Biochemist: The target is small ribosomal subunit protein uS8 from Neurospora crassa: MVRTSVLHDALNSINNAEKAGKRQVLIRPSSKVIIKFLQVMQKHGYIGEFEEVDDHRSGKIVVQLNGRMNKCGVISPRYNVRLAELEKWVVKLLPARQFGYVILTTSAGIMDHEEARRKHVSGKIIGFFY

The starting minibinder is: SEREREREERIRRFAEILIEMIQNYIRRLYRMIREARGGSERALREIIEYAPSHLRQLRAIIRAFAREMEEEEEQ

Computed backbone of the complex, before any changes:
Amino acid sequence: MVRTSVLHDALNSINNAEKAGKRQVLIRPSSKVIIKFLQVMQKHGYIGEFEEVDDHRSGKIVVQLNGRMNKCGVISPRYNVRLAELEKWVVKLLPARQFGYVILTTSAGIMDHEEARRKHVSGKIIGFFY
Amino acid sequence: SEREREREERIRRFAEILIEMIQNYIRRLYRMIREARGGSERALREIIEYAPSHLRQLRAIIRAFAREMEEEEEQ
């Protein structure tokens, strides 16, 4: 399979822009999943402000970069993860248990693994950043 | 042993992450310094704001990893 998701392309653009030392990156198209993922990154201070621009098509997002994102990525396929299994993913994906975040899509929304534990929800793993 | 191999692999993975973090930090800092040499007060302020923040991030990840390695030895 050579097709990639719009989320994968968005995160790859962020990785490349950070490696190049750029101060911002343009993400296209916009999607609700991408916006939610960016909100979690921003909440934890890994990116600056971002703004969705209506181009009367699928939209664009301008993201301000602060050089704090070391890597972000998509997990494909989106495996179902029970709360008991979440720790194994954290250890596998993150450089340390308390550094970085695993992102899940749950019935209560897209959130990081710490929020998922607090809310006692689980779902499908979609990505990570650190 | 299998446990020892897993520990060695995590150390190698962590070292690769640190290398990437340092390379990205240097790349970004060098760009800011080059702009500041061109007379940009904005670039200078960016260096003053960002350099300590990146050092804190490096410190945090190293401390977190060291703590995990100590916990495994105690088990």
């Amino acid at each position: 399979m050579v097709r990639t998701s719009v989320l994968h392309d968005a995160l790859n653009s962020i990785n490349n822009a950070e490696k190049a030392g750029k101060r911002q990156v343009l993400i296209r198209p916009s999607s609700k999943v991408i916006i939610k993922f960016l909100q979690v990154m921003q909440k934890h201070g890994y990116i600056g402000e971002f703004e969705e621009v209506d181009d009367h098509r699928s939209g664009k997002i301008v993201v301000q970069l602060n050089g704090r994102m070391n890597k972000c990525g998509v997990i494909s396929p989106r495996y179902n993860v029970r709360l008991a299994e979440l720790e194994k993913w954290v250890v596998k994906l993150l450089p340390a248990r308390q550094f970085g975040y695993v992102i899940l899509t749950t019935s209560a929304g897209i959130m990081d693994h710490e929020e998922a534990r607090r809310k006692h929800v689980s779902g499908k793993i979609i990505g990570f950043f650190y | 042993s299998e446990r020892e191999r897993e520990r060695e692999e995590r150390i190698r993975r962590f070292a690769e992450i640190l290398i990437e973090m340092i390379q990205n930090y240097i790349r970004r800092l060098y760009r800011m310094i080059r702009e500041a040499r061109g007379g940009s007060e904005r670039a200078l302020r960016e260096i003053i704001e960002y350099a300590p923040s990146h050092l804190r991030q490096l410190r945090a990840i190293i401390r977190a990893f060291a703590r995990e390695m100590e916990e495994e030895e105690e088990q």

Structural biologist: All structures and binding effects here are computed estimates, untested by experiment.

Biochemist: Binder R13 hydrogen-bonds to the backbone of target K92, L93 and L94, while binder R27 grazes target K19. How do the replacements R13L and R27E alter the interaction?

Structural biologist: They leave the predicted interaction essentially unaltered, so the starting design remains the incumbent, our running best. The leucine only brushes target residues 91 to 94, and the glutamate has no steady contact. Binder R10 settles against target V91, perhaps offsetting the lost bonds.

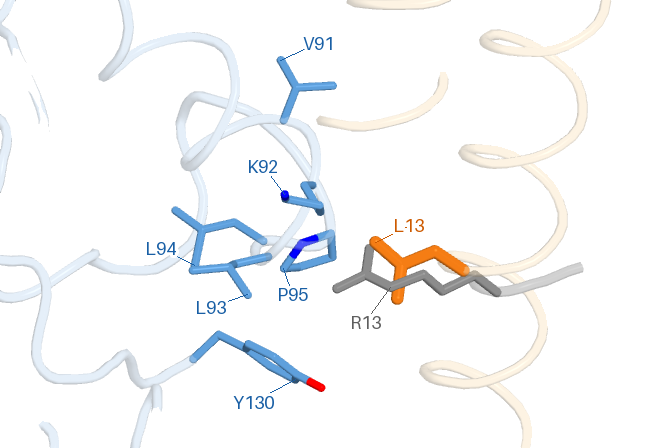
R13L beside target V91 to P95 and Y130, with the old side chain gray, the new one orange and target residues blue. In every panel, a dashed line is a polar contact in that particular model; some don't hold up in repeat predictions, and the text doesn't count them.

Biochemist: Binder N24 skims target K19 and N70. Is N24W likely to hurt?

Structural biologist: No, predicted binding stays about the same, and the incumbent stands. Tryptophan rests against target E18 and K19, but the binder shifts and its Q57 loses target R68, so gains and losses may cancel.

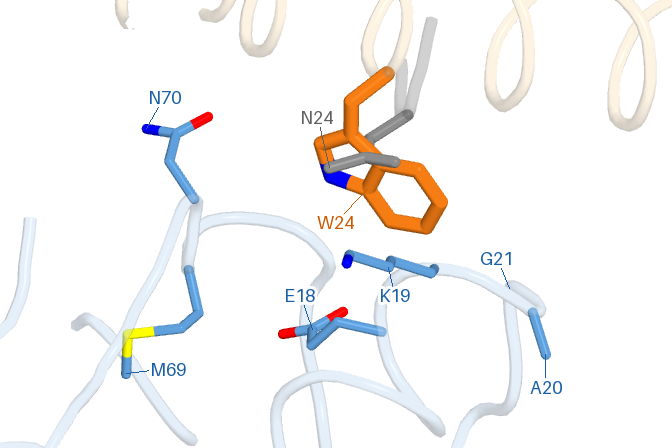
N24W near target E18, K19, M69 and N70.

Biochemist: Besides that light N24 contact, binder A60 grazes target F99, and binder I61 lies against target P95 and F99. N24R, A60R and I61L: good idea or bad?

Structural biologist: Good idea: predicted affinity rises, and all three carry forward. Binder R24 lies along target K19 and hydrogen-bonds to the target's M69 backbone. Binder R60 meets target F99, while L61 keeps the isoleucine's contacts. The arginines' reach may help, but no replacement can take sole credit.

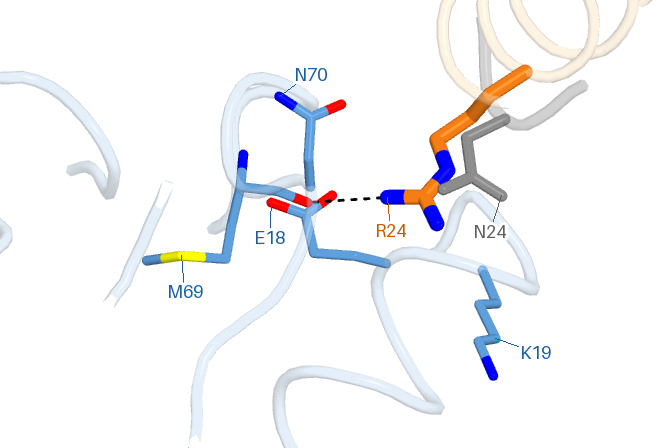
N24R among target E18, K19, M69 and N70.

Biochemist: Binder R24 has those contacts, and binder Q57 touches target F99 and bonds to the target's R68 backbone. Is binding preserved, improved or reduced following R24N and Q57S?

Structural biologist: Preserved, in the model, so the incumbent stays. Both shorter side chains make only glancing contact, but binder R27 takes up target K19, which may compensate.

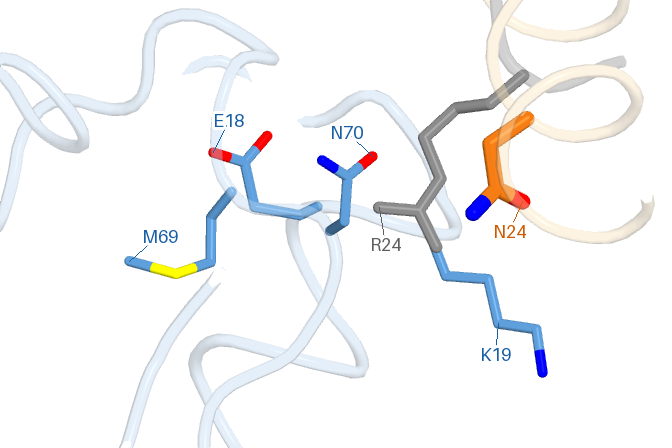
R24N among target E18, K19, M69 and N70.

Biochemist: Binder A15 has no steady target contact, and binder A64 sits against target Q98. Does the variant with A15L and A64L hold on as well as before?

Structural biologist: Yes, it is predicted to hold even better, and it becomes the incumbent. Binder L64 covers target Q98 and F99, although R60 no longer rests on that ring. L15 makes no lasting contact, so fuller hydrophobic packing at 64 is plausible, but this step doesn't separate the two.

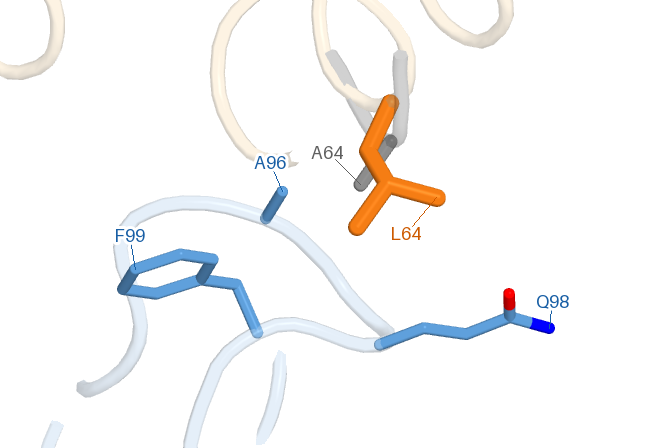
A64L beside target A96, Q98 and F99.

Biochemist: Binder R24 now forms a salt bridge with target E18 and bonds to the backbone of target M69 and N70. Binder Q57 retains its partners. What do R24H and Q57M do to the interaction?

Structural biologist: The computed interaction is little changed, and neither is kept. Histidine contacts target E18 and the G67 backbone, and methionine leans on target R68, apparently an even trade.

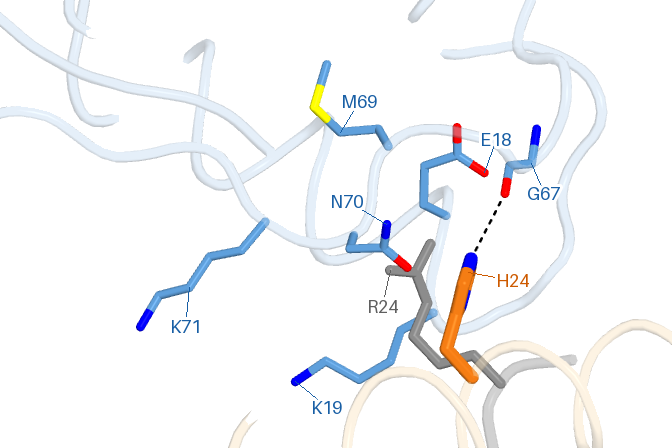
R24H near target E18, G67, M69 and N70.

Biochemist: Binder R42 presses against target R23, another positive charge. Is R42D likely to do harm?

Structural biologist: No, binding is expected to stay level, and the incumbent remains. Aspartate removes the like-charge pairing but finds no steady partner, so any relief may be balanced by lost packing.

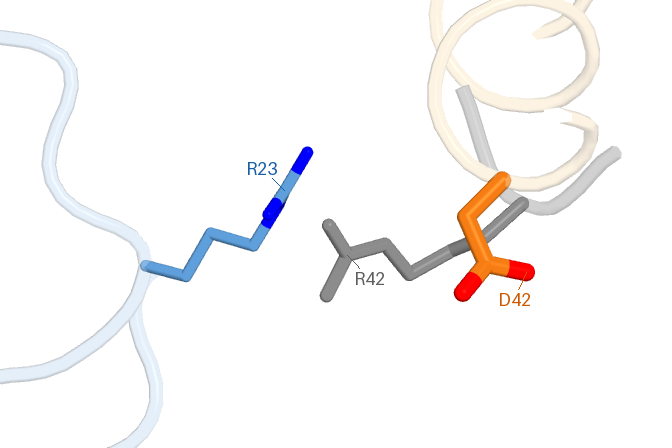
R42D with target R23.

Biochemist: Binder R60 hydrogen-bonds to the backbone of target Q98. Is R60Y a good or bad idea?

Structural biologist: Neither, really. Modelled binding holds steady, so arginine stays. Tyrosine lies against target F99, seemingly exchanging a hydrogen bond for packing of similar value.

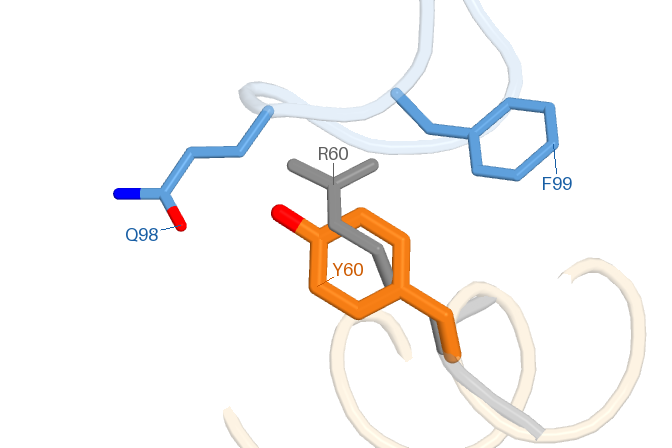
R60Y beside target Q98 and F99.

Biochemist: Binder R7 has no stable target partner, while Q57 meets target F99 and the R68 backbone. Do R7M and Q57D preserve, improve or reduce binding?

Structural biologist: They slightly improve predicted binding, and both join the incumbent. Binder D57 forms a salt bridge with target R68, while M7 stays off the interface. The charge pair is the likelier cause, though it isn't tested alone.

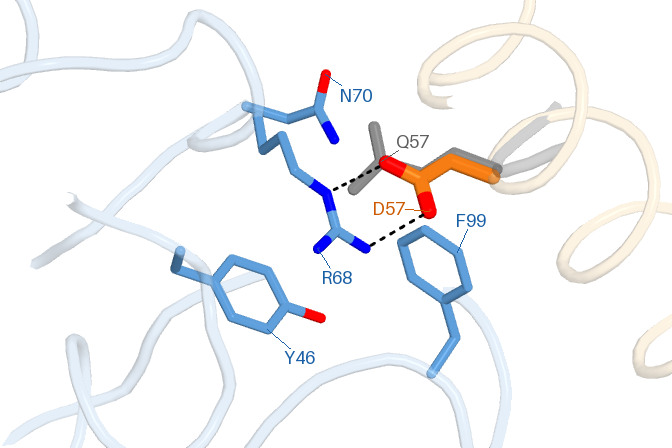
Q57D among target Y46, R68, N70 and F99.

Biochemist: Binder H54 makes no consistent target contact. Does the H54R variant hold on as well?

Structural biologist: Yes, and better, by prediction, so it carries forward. The arginine hydrogen-bonds to target N70, probably because it reaches farther than histidine. Binder R31 also gains a bond to the backbone of target G21.

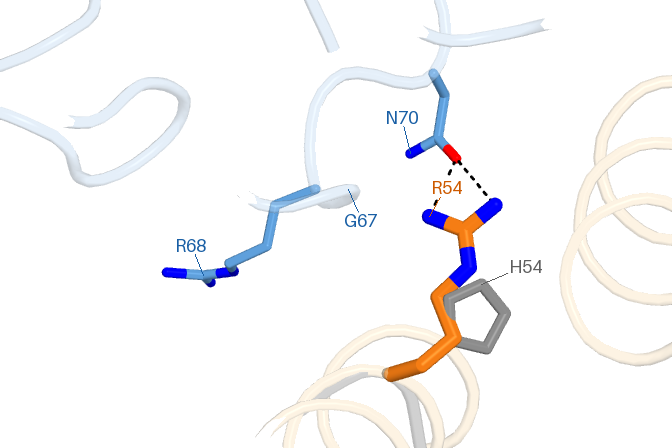
H54R near target G67, R68 and N70.

Biochemist: Binder S40, in the loop between the helices, has no steady partner, and binder R42 remains near target R23. How do S40D and R42E alter the interaction?

Structural biologist: It is about the same in the model, and neither is adopted. Neither acidic side chain engages the target, suggesting that negative charge adds little without a well-placed partner.

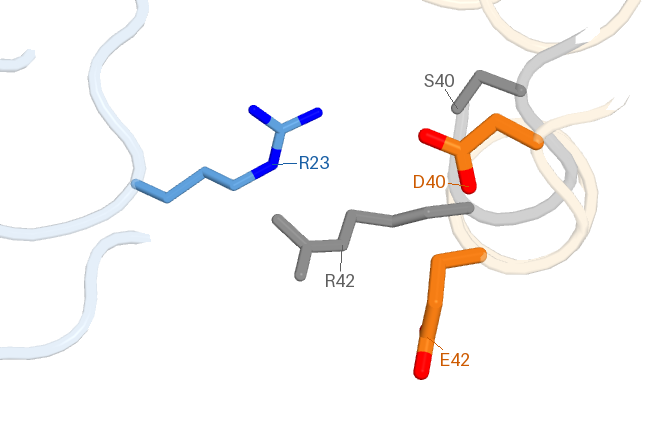
R42E and S40D with target R23.

Biochemist: Binder R60 still bonds to the target's Q98 backbone. Would R60N hurt?

Structural biologist: No, predicted binding is similar, and the incumbent holds. Asparagine loses that bond and only grazes target F99, so the bond appears dispensable.

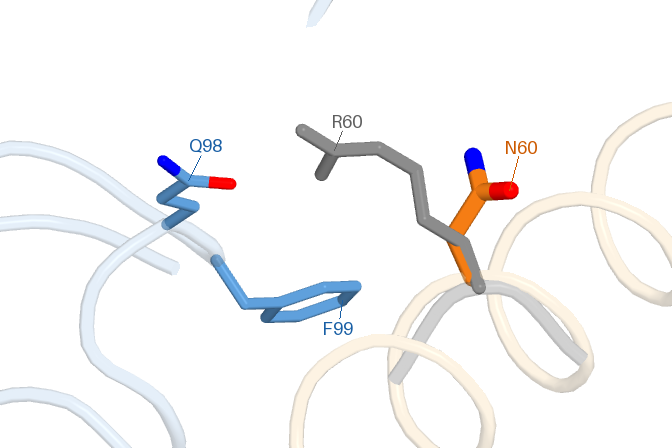
R60N beside target Q98 and F99.

Biochemist: Binder R67 just brushes target Q98. R67S: good idea or bad?

Structural biologist: Neither; computed binding holds steady, and the replacement is dropped. Serine has no steady contact, but there was probably little to lose here.

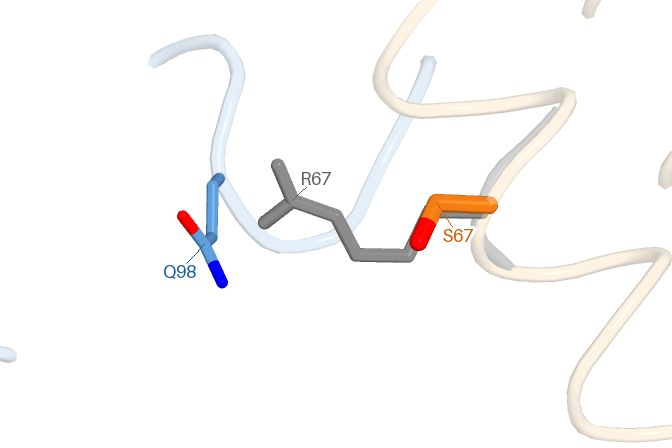
R67S with target Q98.

Biochemist: Binder I17 nestles against target P95 and Y130. Binder R24 contacts target K19 and the M69 and N70 backbone, and binder R42 neighbors target R23. How does binding fare after I17E, R24N and R42E?

Structural biologist: It is reduced in the prediction, so the incumbent stays. Binder E17 touches and hydrogen-bonds to target Y130 but loses P95. Binder N24 lacks the backbone bonds, and E42 finds no partner. A charge on a hydrophobic patch could be costly, as could the shorter reach at 24. The other two replacements were tolerated in earlier combinations, which casts suspicion on I17E without isolating it.

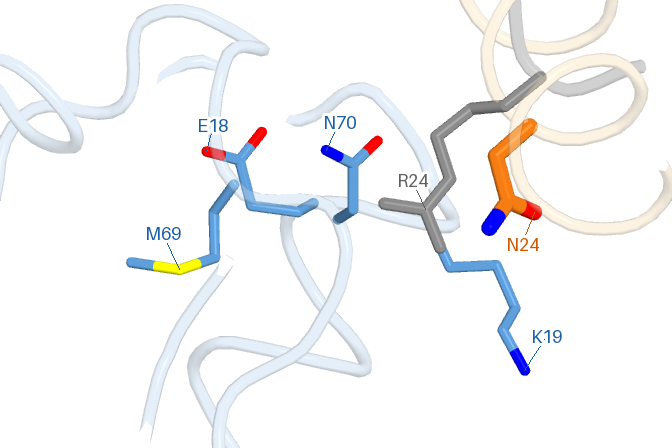
R24N near target E18, K19, M69 and N70.

Biochemist: Binder I17 sits on that patch, and binder R31 bonds to the backbone of target A20 and G21. With I17L and R31M, does the binder hold on as well?

Structural biologist: Yes, about as well in the model, though neither is kept. Leucine contacts target N70, P95 and Y130, consistent with a site that suits hydrophobic side chains. Methionine loses the backbone bonds, which are either minor or compensated.

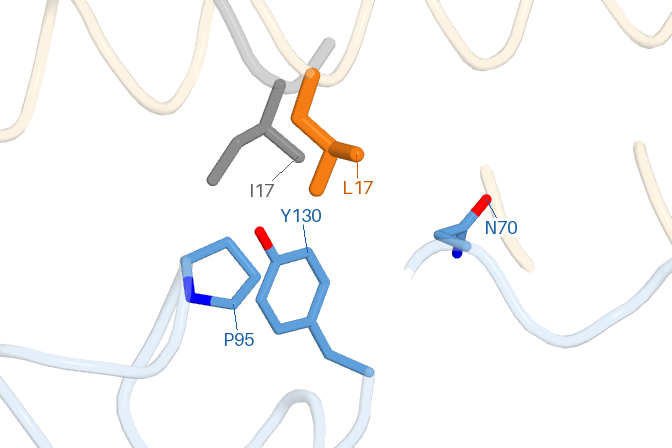
I17L among target N70, P95 and Y130.

Biochemist: Binder L29 and E74 both lack steady target contacts. How do L29I and E74R change the interaction?

Structural biologist: They leave its predicted strength about unchanged, and the incumbent stands. Neither new residue engages the target, which probably explains it.

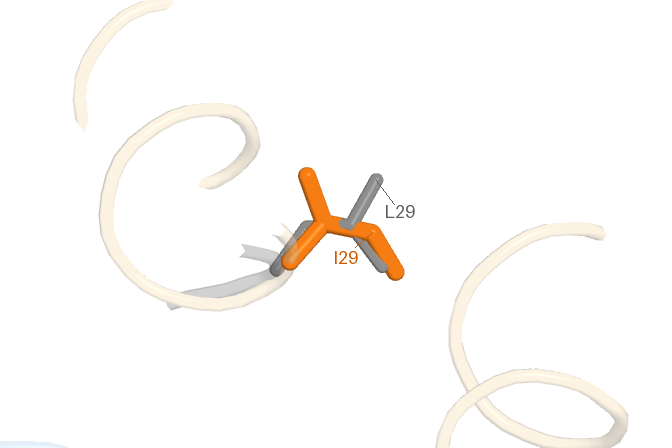
L29I, with no target residue close enough to be drawn.

Biochemist: Binder R24 still reaches target K19, M69 and N70, while binder E72 has no regular partner. Are R24S and E72Q likely to hurt?

Structural biologist: Yes, they slightly weaken predicted binding and are left behind. Neither new side chain holds a target contact. Losing the arginine's backbone bonds may matter, although earlier steps suggest that other contacts can make up for them.

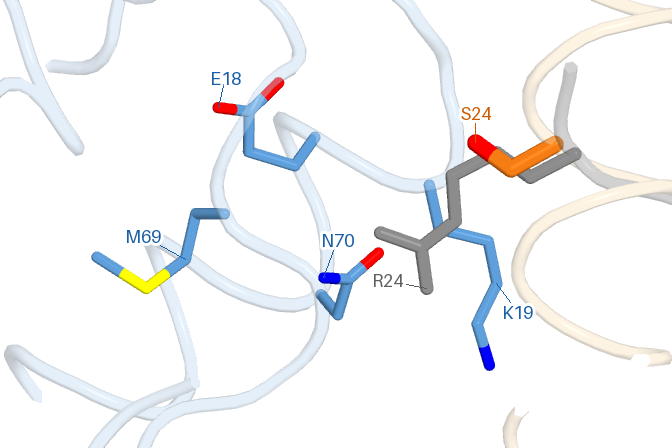
R24S near target E18, K19, M69 and N70.

Biochemist: Binder R42 is close to target R23, and binder D57 pairs with target R68. R42W with D57E: good idea or bad?

Structural biologist: Bad idea; predicted binding drops, and the incumbent remains. Tryptophan skims target R23, and glutamate keeps the R68 salt bridge. Elsewhere, binder E35 loses target R23, and binder R24 and R28 come near positive target residues. The longer acid may nudge the binder out of position, but this step alone can't assign blame.

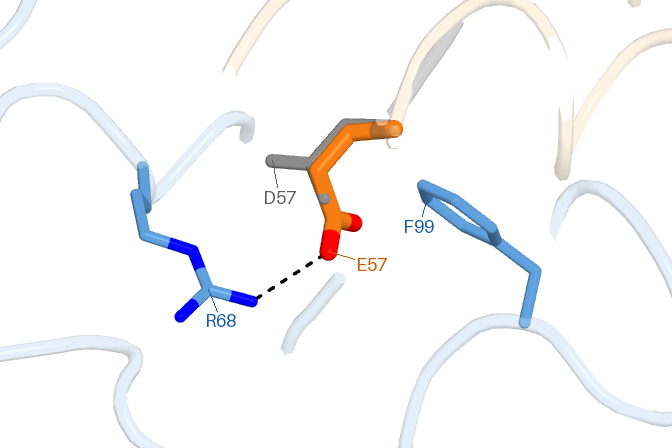
D57E beside target R68 and F99.

Biochemist: Starting again from binder R42 beside target R23, does R42W alone hold on as well?

Structural biologist: Yes, about as well by prediction, leaving the incumbent in place. Tryptophan makes no steady contact. That points to D57E, alone or in combination, as the source of the previous loss.

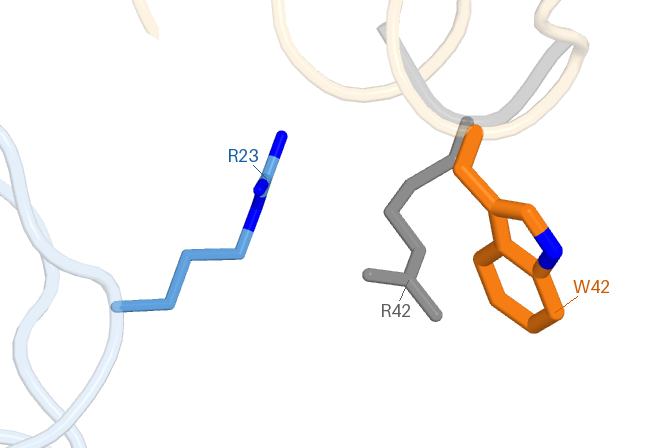
R42W with target R23.

Biochemist: Which design is best overall?

Structural biologist: The incumbent carrying R7M, A15L, N24R, H54R, Q57D, A60R, I61L and A64L: SEREREMEERIRRFLEILIEMIQRYIRRLYRMIREARGGSERALREIIEYAPSRLRDLRRLIRLFAREMEEEEEQ

It is predicted to bind far better than the start, with moderate confidence in the modelled interface.

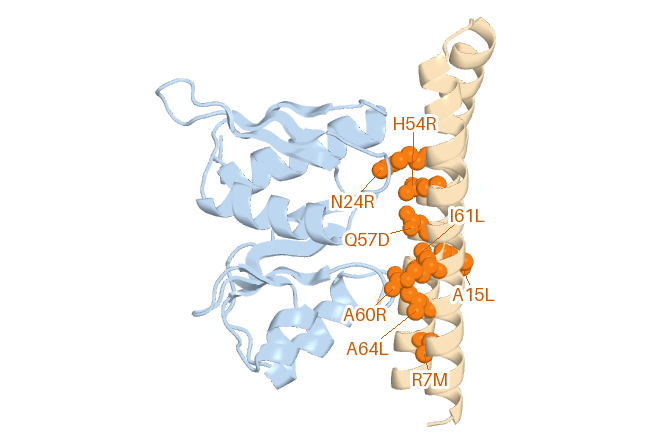
The final complex, with the target pale blue, the binder pale orange and side chains that differ from the start as orange spheres.

Biochemist: What does this target want from a binder?

Structural biologist: The predictions favor hydrophobic side chains at binder positions 17, 61 and 64, covering target P95, Y130, F99 and Q98. Nearby, they favor arginine at binder 54 to reach target N70, and probably arginine at 24 for the target's M69 and N70 backbone and aspartate at 57 for target R68.

The final model also has salt bridges from binder R28 to target E18, binder E35 and E46 to target R23, and binder E68 to target R97, though no step tests them directly. Binder positions 42, 60 and 67 tolerate the replacements tried.

The predictions argue against glutamate at binder 17, serine at 24 and lengthening the acid at 57, although each of those warnings comes from a step with more than one replacement.